A phenylalanine sits on a strand of the plant Sm-like protein LSM6A, with an aspartate and an arginine each two positions away. This stretch, neighboring strands and part of a helix form the site facing an antibody Fv. The structures here are modeled, so read every effect on binding as a prediction rather than a measurement.

Target sequence: MSGVEEKVSGTTKTPADFLKSIRGRPVVVKLNSGVDYRGTLTCLDGYMNIAMEQTEEYVNGQLKNKYGDAFIRGNNVLYISTVNMTVADGA

Starting Fv: VH: EVQLVESGGGLVKPGGSLRLSCAASGFTFSSKMMSWVRQTPEKRLEWVATINAGGGSTYFPDSVQGRFTISRDNAKNSLYLQMNSLRAEDTAVYYCARLNVRLSLGAFDSWGQGTTVTVSS VL: DIVMTQTPLSLSVTPGQPASISCKSSQSLDDGLAGALLNWYLQKPGQSPQLLIYLASKRASGVPDRFSGSGSGTDFTLKISRVEAEDVGVYYCLQTPSQQLTFGGGTKVEIK

Here is the predicted structure of the unmutated complex.
């Protein structure tokens, strides 16, 4: 099972605390294949099975597909990280 | 006023095939995951298939893997279940159900009225 | 696969009295986050199933507050504080944290 390794703030103390802090937030889910899924995390379980909304598939940094709601099997997940909201300005 | 209307059920011999359809309305069909759930004559509920909103990922229990295919046509707001190599144990009422991923990994928050499939010699 | 066992198989309740339905899973359903991945459904006579409870304890939209869910790990309970005639039907639990979704066998609730 891929772990979650990114802290969001100084209040996140354990991997489980990090997972609780990211529910409902924009995330990047990196698959073992190298594909990235970006979207809003809605649910996950202890096996890293993931449900997401407004899901987009990225391959080599390029947007390849837009999905709506998506389920991702945990055995395909390498890691979950948060999207840095401060770099998403419209310039 | 979400509505899900199944059709295509009927009587079929073992080894035969059927294709079920589900017409969806009252919500943005193309953004929602959809499932088929069946109810046996013994009133047991069994999950049969799930498809993501984009149609690219599908999931099945072992009991139907390789025999059933789930698909969708988002332009027509329609969900399909192709059932091949049917067996007597596939006899059931087949429901089309909408998943709500905000509630749970498998919260079916809307169900159709069902279509009956009977597999009998 | 996770096996879901519901008890009792049926129960008859005097109107206005409480009812309690048990669902036990063969493995923990705790998600490590916000609750347990256990849902409850009611199928009224002649109708399709409807969602009552999600995440073990949260009521779906429009569900009266006489319905409550509780439990964690492997043991879950649905309670109806005062059974009404419209509550008749078969209640099913559903686990969702495994790779395959499985329902309990159902509990039939009748008015006596």
């Amino acid at each position: 099972m891929s772990g979650v390794e990114e802290k969001v703030s100084g209040t996140t103390k354990t991997p489980a605390d990090f997972l609780k802090s990211i529910r409902g937030r924009p995330v990047v889910v990196k698959l073992n294949s190298g594909v990235d899924y970006r979207g809003t995390l809605t649910c996950l379980d202890g096996y890293m099975n993931i449900a997401m909304e407004q899901t987009e598939e990225y391959v080599n940094g390029q947007l390849k597909n837009k999905y709506g709601d998506a389920f991702i099997r945990g055995n395909n997940v390498l890691y979950i990280s948060t999207v840095n909201m401060t770099v998403a300005d419209g310039a | 006023e979400v509505q899900l209307v199944e059709s295509g059920g009927g009587l079929v011999k073992p080894g035969g095939s059927l294709r079920l359809s589900c017409a969806a309305s009252g919500f943005t069909f193309s953004s929602k995951m959809m499932s088929w759930v069946r109810q046996t004559p013994e009133k047991r509920l069994e999950w049969v298939a799930t498809i993501n909103a984009g149609g690219g990922s599908t999931y099945f229990p072992d009991s139907v893997q390789g025999r059933f295919t789930i698909s969708r046509d988002n332009a027509k707001n329609s969900l399909y279940l192709q059932m091949n190599s049917l067996r007597a144990e596939d006899t059931a009422v087949y429901y089309c159900a909408r998943l709500n991923v905000r509630l749970s990994l498998g919260a079916f928050d809307s169900w159709g009225q069902g279509t009956t499939v009977t597999v009998s010699s | 696969d996770i096996v879901m066992t519901q008890t009792p198989l049926s129960l008859s309740v005097t109107p206005g009295q409480p009812a309690s339905i048990s669902c036990k899973s063969s493995q923990s359903l705790d998600d490590g986050l916000a609750g347990a991945l256990l849902n409850w459904y009611l199928q009224k006579p002649g109708q399709s199933p409807q969602l009552l409870i999600y995440l073990a304890s949260k009521r779906a939209s429009g569900v009266p507050d006489r319905f409550s869910g509780s439990g964690s790990g492997t043991d879950f309970t649905l309670k109806i504080s005062r059974v009404e005639a419209e509550d008749v039907g078969v209640y099913y639990c559903l686990q969702t944290p495994s790779q395959q979704l499985t329902f309990g066998g159902g509990t039939k609730v009748e008015i006596k």

Numbering runs sequentially along each chain. Antibody residues are marked VH or VL, and unmarked numbered residues belong to the target. Initially, VH covers that phenylalanine, Phe71, along with Asp69 and Cys43, while VL reaches Asp45 and the helix at Leu19 and Lys20. Each design is made from and compared with the reference, the best design so far.

## VH position 53

What happens when CDR-H2 takes the mutation VH Ala53 to Arg? The design is a far poorer predicted binder and is dropped. The alanine lies against Gly68 and Asp69, sharing a backbone hydrogen bond with the latter. The arginine version cannot be placed reliably, perhaps because such closely paired backbones leave little room for a long side chain.

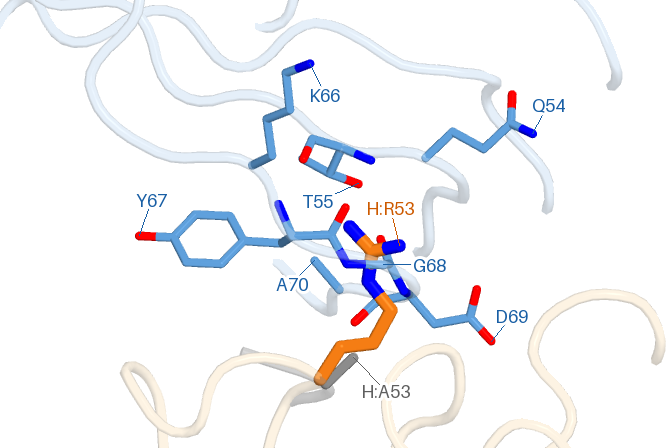
VH Ala53 to Arg is overlaid on the reference pose, with the old side chain gray, the new one orange and target residues, including Gly68 and Asp69, blue. Each close-up shows one of several predicted models, with close polar atoms joined by dashes; only those that persist from model to model count as bonds in the text.

## VL position 99

Does VL Gln99 to Thr, in CDR-L3, make a difference? It is predicted to be neutral, so glutamine stays. Glutamine rests against Arg73, which the shorter threonine only grazes, suggesting that this contact contributes little here.

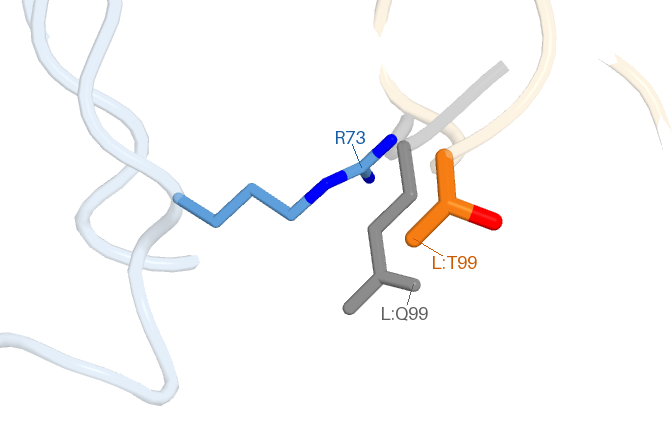
VL Gln99 to Thr is shown beside Arg73.

## VH 33 and VL 31

How does VH Met33 to Lys fare alongside VL Asp31 to Tyr? The pair is computed to be highly unfavorable and is discarded. The CDR-H1 methionine covers Asp69, Ala70 and Phe71, while the CDR-L1 aspartate meets Asp45. No trustworthy pose emerges afterward. A charge against Phe71 could be costly, but either mutation may be responsible.

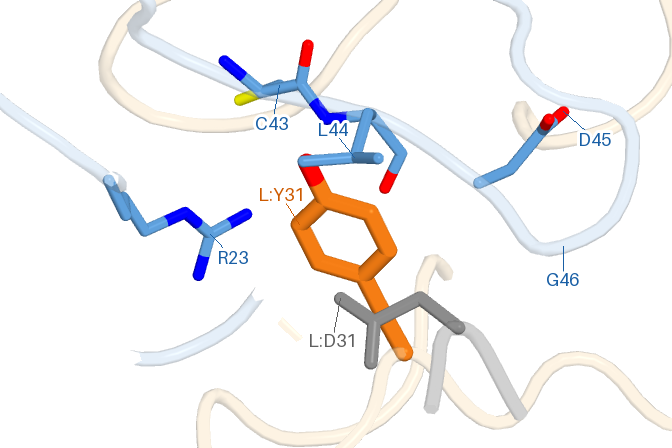
VL Asp31 to Tyr is overlaid on the reference pose near Asp45 and Gly46.

## VL position 33

What does a ring do in CDR-L1, with VL Leu33 to Phe? Predicted affinity is essentially unchanged, and the reference stands. Phenylalanine keeps leucine's contacts with Leu19, Lys20 and Leu44 and adds Arg23. The patch appears to accept a larger hydrophobic group without rewarding it.

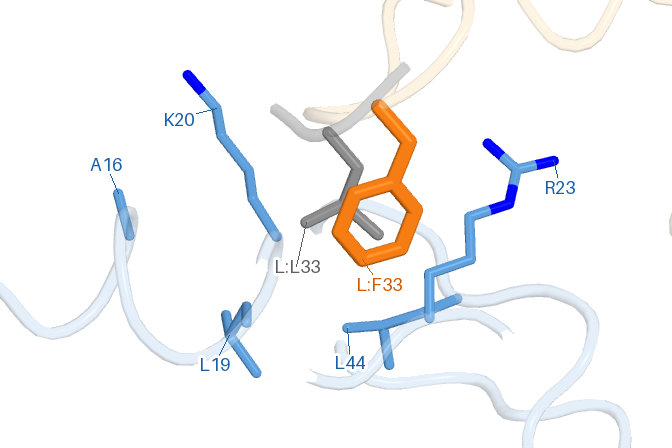
VL Leu33 to Phe appears among Leu19, Lys20, Arg23 and Leu44.

## VH 33 and VL 99

What about VH Met33 to Tyr with VL Gln99 to Glu? This is a large predicted loss, and neither is kept. The original residues touch Asp69 through Phe71 and Arg73, respectively, but the new arrangement is too uncertain to describe. A rigid ring may fit poorly where methionine can bend, though its effect cannot be separated from the glutamate's.

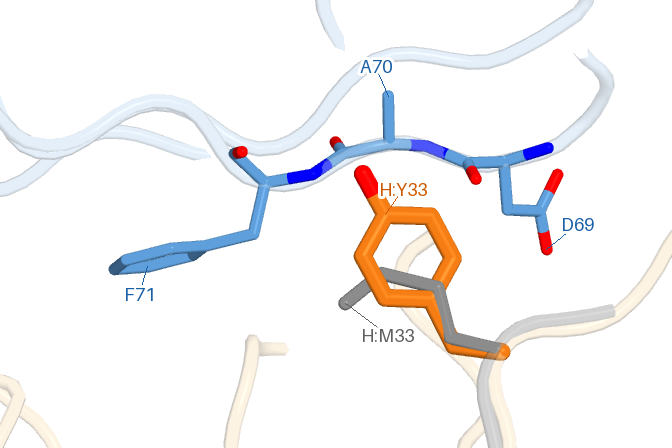
VH Met33 to Tyr is overlaid on the reference pose beside Asp69, Ala70 and Phe71.

## VH position 32

How does the interface respond to VH Lys32 to His in CDR-H1? The mutation is expected to reduce affinity, so lysine remains. Its salt bridge with Asp69 gives way to a faint contact from the shorter, mostly uncharged histidine. A new backbone hydrogen bond between VH Gly54 and Tyr67 apparently does not compensate.

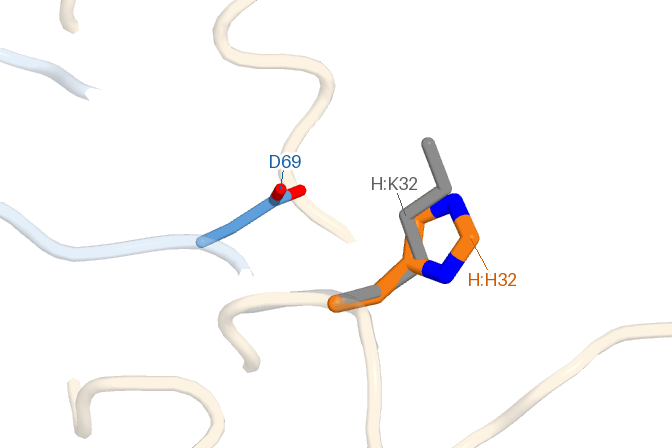
VH Lys32 to His is drawn with Asp69.

## VH position 59

What follows from VH Tyr59 to Leu in CDR-H2? The predicted effect is neutral, and tyrosine is retained. Leucine still lies against Phe71 and Arg73 but cannot hydrogen-bond to the Phe71 backbone. New contacts from VL Gly32 to Lys20 and from VL Leu33 to Gly46 may offset that lost bond.

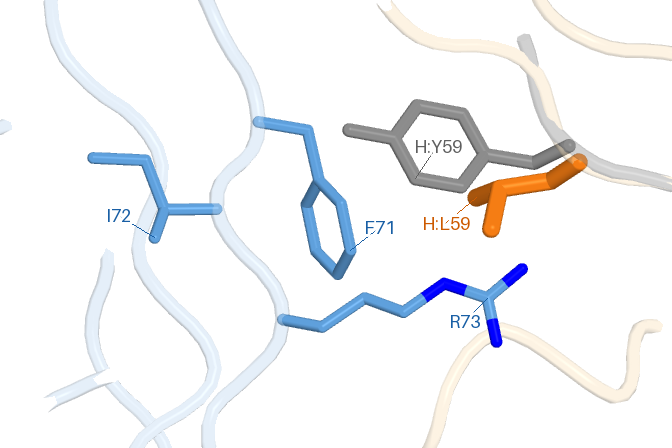
VH Tyr59 to Leu is shown with Phe71, Ile72 and Arg73.

## VH position 33

What if the only mutation is VH Met33 to Ala? The design is a poorer predicted binder and is set aside. It has no dependable pose, but alanine is probably too short to cover Asp69, Ala70 and Phe71. This single mutation supports a role for methionine that the earlier pairs could only suggest.

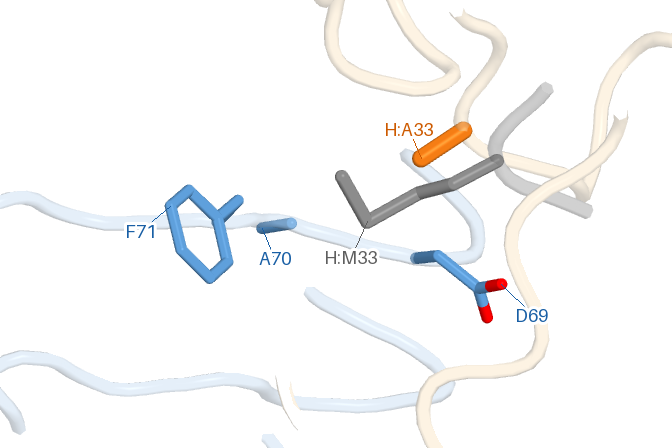
VH Met33 to Ala appears beside Asp69, Ala70 and Phe71.

## VL position 33 again

Does moving a branch matter, as in VL Leu33 to Ile? It is computed to be favorable, and this design becomes the reference. Isoleucine keeps Leu19, Lys20 and Leu44, adds Ala16, Asp45 and Gly46, and hydrogen-bonds through its backbone to Arg23. The VL Gly32 backbone also bonds to Lys20, and VL Gln99 reaches Phe71. Since phenylalanine made no predicted difference, shape seems to matter more than size.

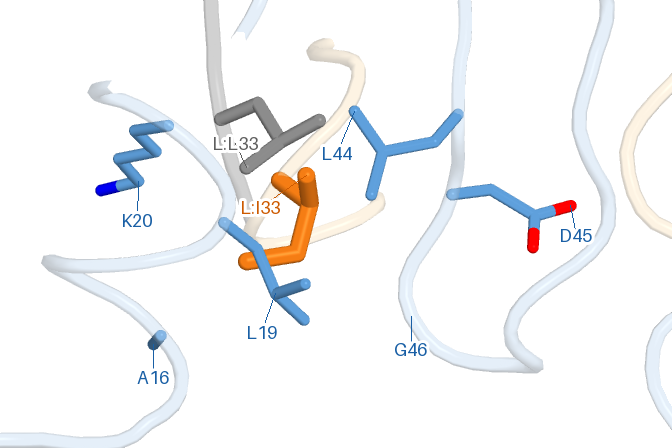
VL Leu33 to Ile is drawn among Ala16, Leu19, Lys20 and Leu44 through Gly46.

## VH 53 and 55

What comes of relocating a CDR-H2 methyl group through VH Ala53 to Gly and VH Gly55 to Ala? The result is a predicted gain, and both carry forward. VH Gly53 gives up packing against Gly68 and Asp69 but keeps the backbone bond, while VH Ala55 brushes Tyr67 where glycine had no steady partner. VH Leu105 gains Asn49, and VL Gln99 leaves Phe71. The loop may settle more comfortably, but neither mutation can be credited alone.

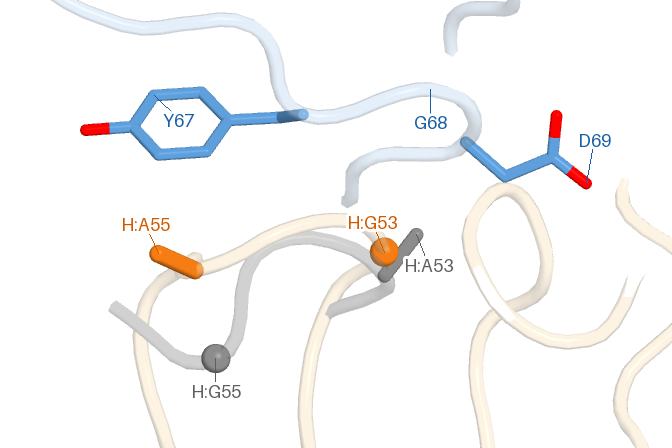
VH Ala53 to Gly and VH Gly55 to Ala are shown along Tyr67, Gly68 and Asp69.

## VH position 52

How does VH Asn52 to Tyr fare in the same loop? It is predicted to be deleterious and is not adopted. Asparagine touches Ala70 and hydrogen-bonds to the Phe71 backbone, whereas tyrosine only leans on Phe71. Also lost are the VH Lys32 salt bridge and the hydrogen bonds from VH Gly54 to Tyr67 and VH Tyr59 to Phe71. The bulky ring may push its neighbors off the strand.

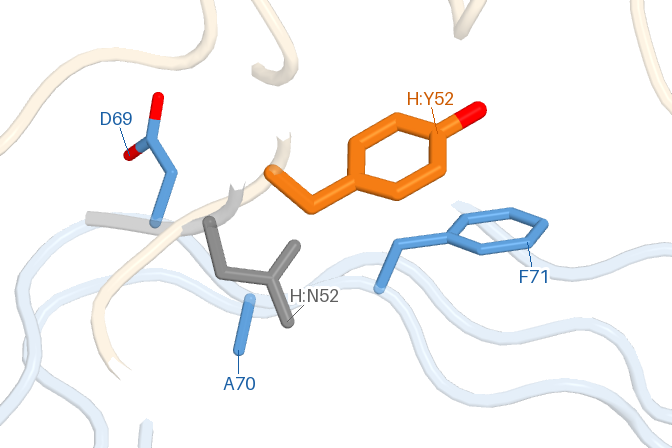
VH Asn52 to Tyr appears with Asp69, Ala70 and Phe71.

## VH 56 and VL 31

What does one extra carbon apiece do in VH Gly56 to Ala and VL Asp31 to Glu? The pair is expected to reduce affinity sharply and is dropped. Alanine firms up a marginal CDR-H2 contact with Tyr67. Glutamate trades the like-charged Asp45 for Tyr47 and bonds to the Gly46 backbone through its own backbone.

Elsewhere, VL gains contacts with Leu44, Asp45 and Asn49, but VL Gly32 loses Lys20, VL Ile33 loses Ala16 and VH Leu105 loses Asn49. CDR-L1 may slip from the helix, although these mixed changes do not explain so large an effect.

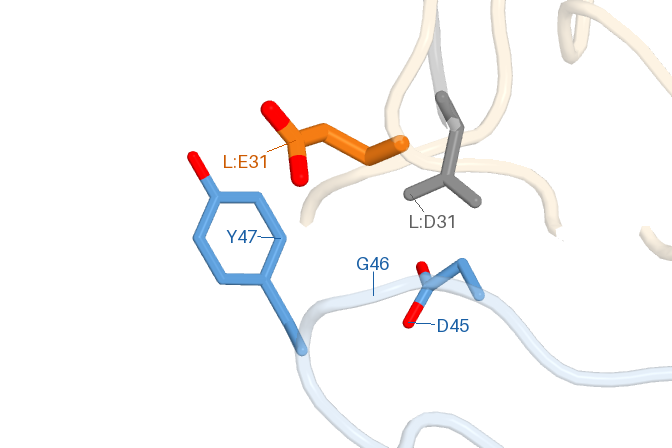
VL Asp31 to Glu is drawn beside Asp45, Gly46 and Tyr47.

## VH 32 and 103

Where does VH Lys32 to Asn lead when combined with VH Leu103 to Trp? It leads to a predicted loss, leaving the reference in place. Asparagine scarcely reaches Asp69, and the CDR-H3 tryptophan swaps a glancing contact with Cys43 for one with Arg23. VH Arg102 takes up a salt bridge to Asp69 and VH Leu105 gains Leu44, while VH Tyr59 loses its Phe71 packing. Removing lysine is a plausible cost, given the histidine result, but is not isolated here.

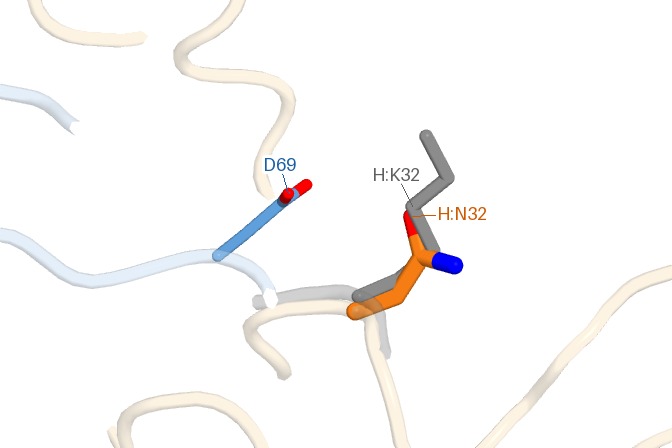
VH Lys32 to Asn is shown next to Asp69.

## VL position 37

How does CDR-L1 take VL Leu37 to Pro? The mutation is computed to be neutral and is left behind. Leucine's slight contact with Asp45 disappears, and VL Asp31 gains packing against Gly46. This side chain seems peripheral to the interface.

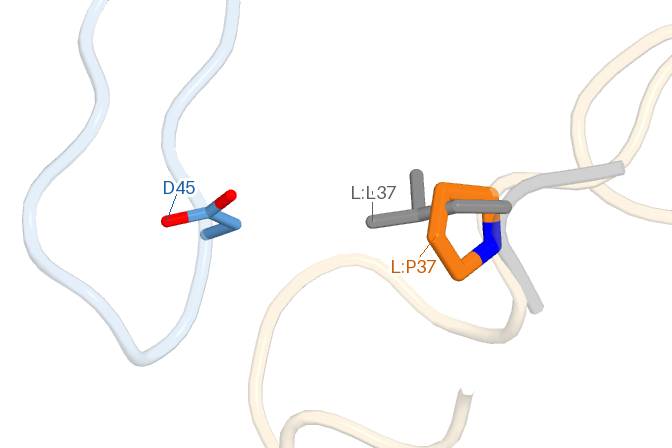
VL Leu37 to Pro appears with Asp45.

## VH 55 and VL 97

What happens with VH Ala55 to Asn plus VL Pro97 to Arg? The design is a better predicted binder and becomes the reference. Asparagine, like alanine, only skims Tyr67. In CDR-L3, proline hardly met Asp45 and Asn49, whereas arginine lies against Tyr47. VL Gln99 gains a hydrogen bond to Asn49 as VH Leu105 loses that neighbor. Arginine often packs well against aromatic rings, which could help, but the gain belongs to the pair.

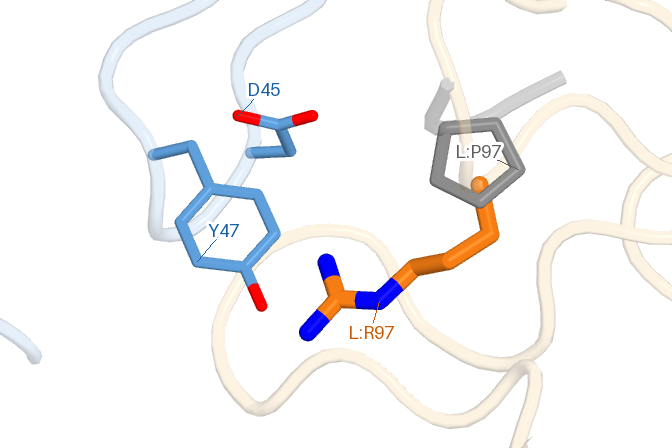
VL Pro97 to Arg is drawn with Asp45 and Tyr47.

## VL position 32

Does adding a side chain through VL Gly32 to Ile change anything? Expected affinity stays about the same, so glycine remains. Both residues bond to Lys20 through their backbone, and isoleucine also touches Ala16. The main chain probably does the useful work at this CDR-L1 position.

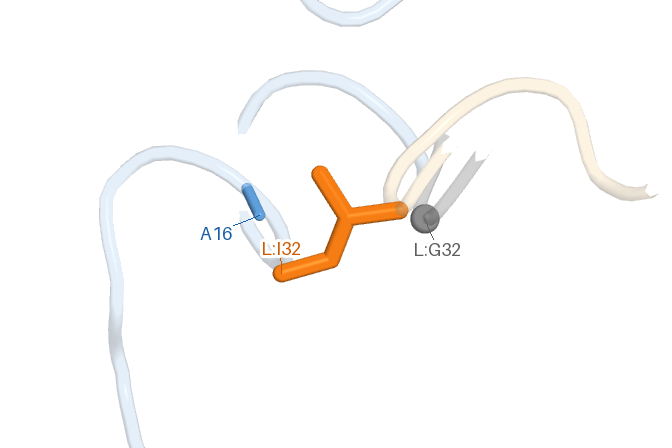
VL Gly32 to Ile is shown beside Ala16.

## VH 103 and 105

How do VH Leu103 to Phe and VH Leu105 to Met fare in CDR-H3? Together they are computed to be unfavorable, and both leucines stay. Phenylalanine loses a faint contact with Cys43. Methionine keeps Cys43 and Phe71 but exchanges Ala51 for Leu44 and Asn49. VL Gln99 gains Phe71, while VH Val101 stops packing against Thr42. The loop may sit less snugly, through either mutation or both.

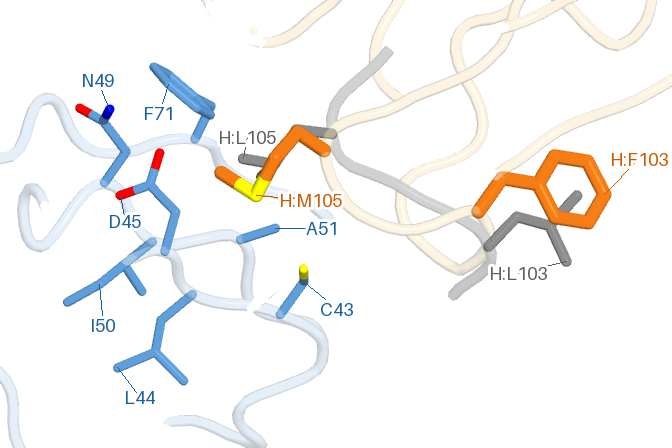
VH Leu105 to Met and VH Leu103 to Phe appear with Cys43, Leu44, Asn49, Ala51 and Phe71.

## VH position 106

What does VH Gly106 to Phe do in the same loop? It is expected to enhance affinity and is kept. Glycine had no steady contact, but the new ring rests against Phe71, and VH Leu105 now also reaches Asn49 and Ile50. Aromatic packing probably buries more nonpolar surface and may help seat the neighboring leucine.

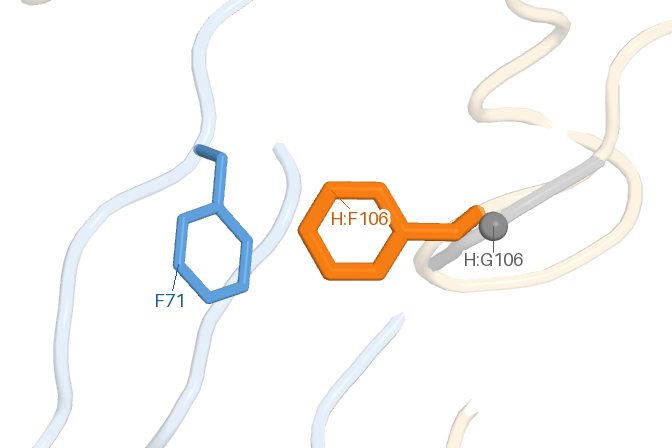
VH Gly106 to Phe is drawn with Phe71.

## The resulting Fv

That design is the best overall and a far better predicted binder than the start. It carries VH Ala53 to Gly, VH Gly55 to Asn, VH Gly106 to Phe, VL Leu33 to Ile and VL Pro97 to Arg.

Final Fv: VH: EVQLVESGGGLVKPGGSLRLSCAASGFTFSSKMMSWVRQTPEKRLEWVATINGGNGSTYFPDSVQGRFTISRDNAKNSLYLQMNSLRAEDTAVYYCARLNVRLSLFAFDSWGQGTTVTVSS VL: DIVMTQTPLSLSVTPGQPASISCKSSQSLDDGIAGALLNWYLQKPGQSPQLLIYLASKRASGVPDRFSGSGSGTDFTLKISRVEAEDVGVYYCLQTRSQQLTFGGGTKVEIK

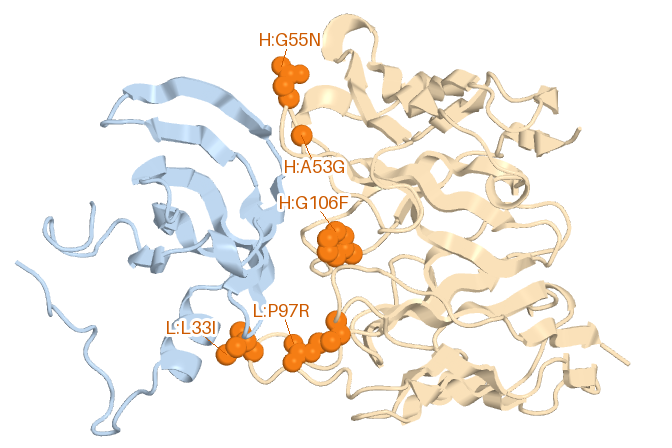
The whole complex shows the target in pale blue and the Fv in pale orange, with side chains that differ from the start as orange spheres.

The predictions favor a hydrophobic cluster around Phe71, built from flexible VH Met33, branched VH Leu105 and aromatic VH Phe106, with tyrosine or leucine at VH 59. Beside it, they favor a compact CDR-H2, with VH Asn52, VH Gly53 and VH Gly54 hydrogen-bonding to the target's backbone from Tyr67 to Phe71. Positive side chains meet the acids, VH Lys32 at Asp69 and the untested VH Arg102 at Glu53. VL Ile33 is preferred between the helix and Leu44, and VL Arg97 against Tyr47 is favored in company with VH Asn55.

The predictions argue against bulky residues at VH 52 or VH 53, trimming VH Met33, and removing the charge of VH Lys32. Replacing VL Asp31, VH Gly56, VH Leu103 or VH Leu105 also calls for caution, although that evidence comes only from paired mutations.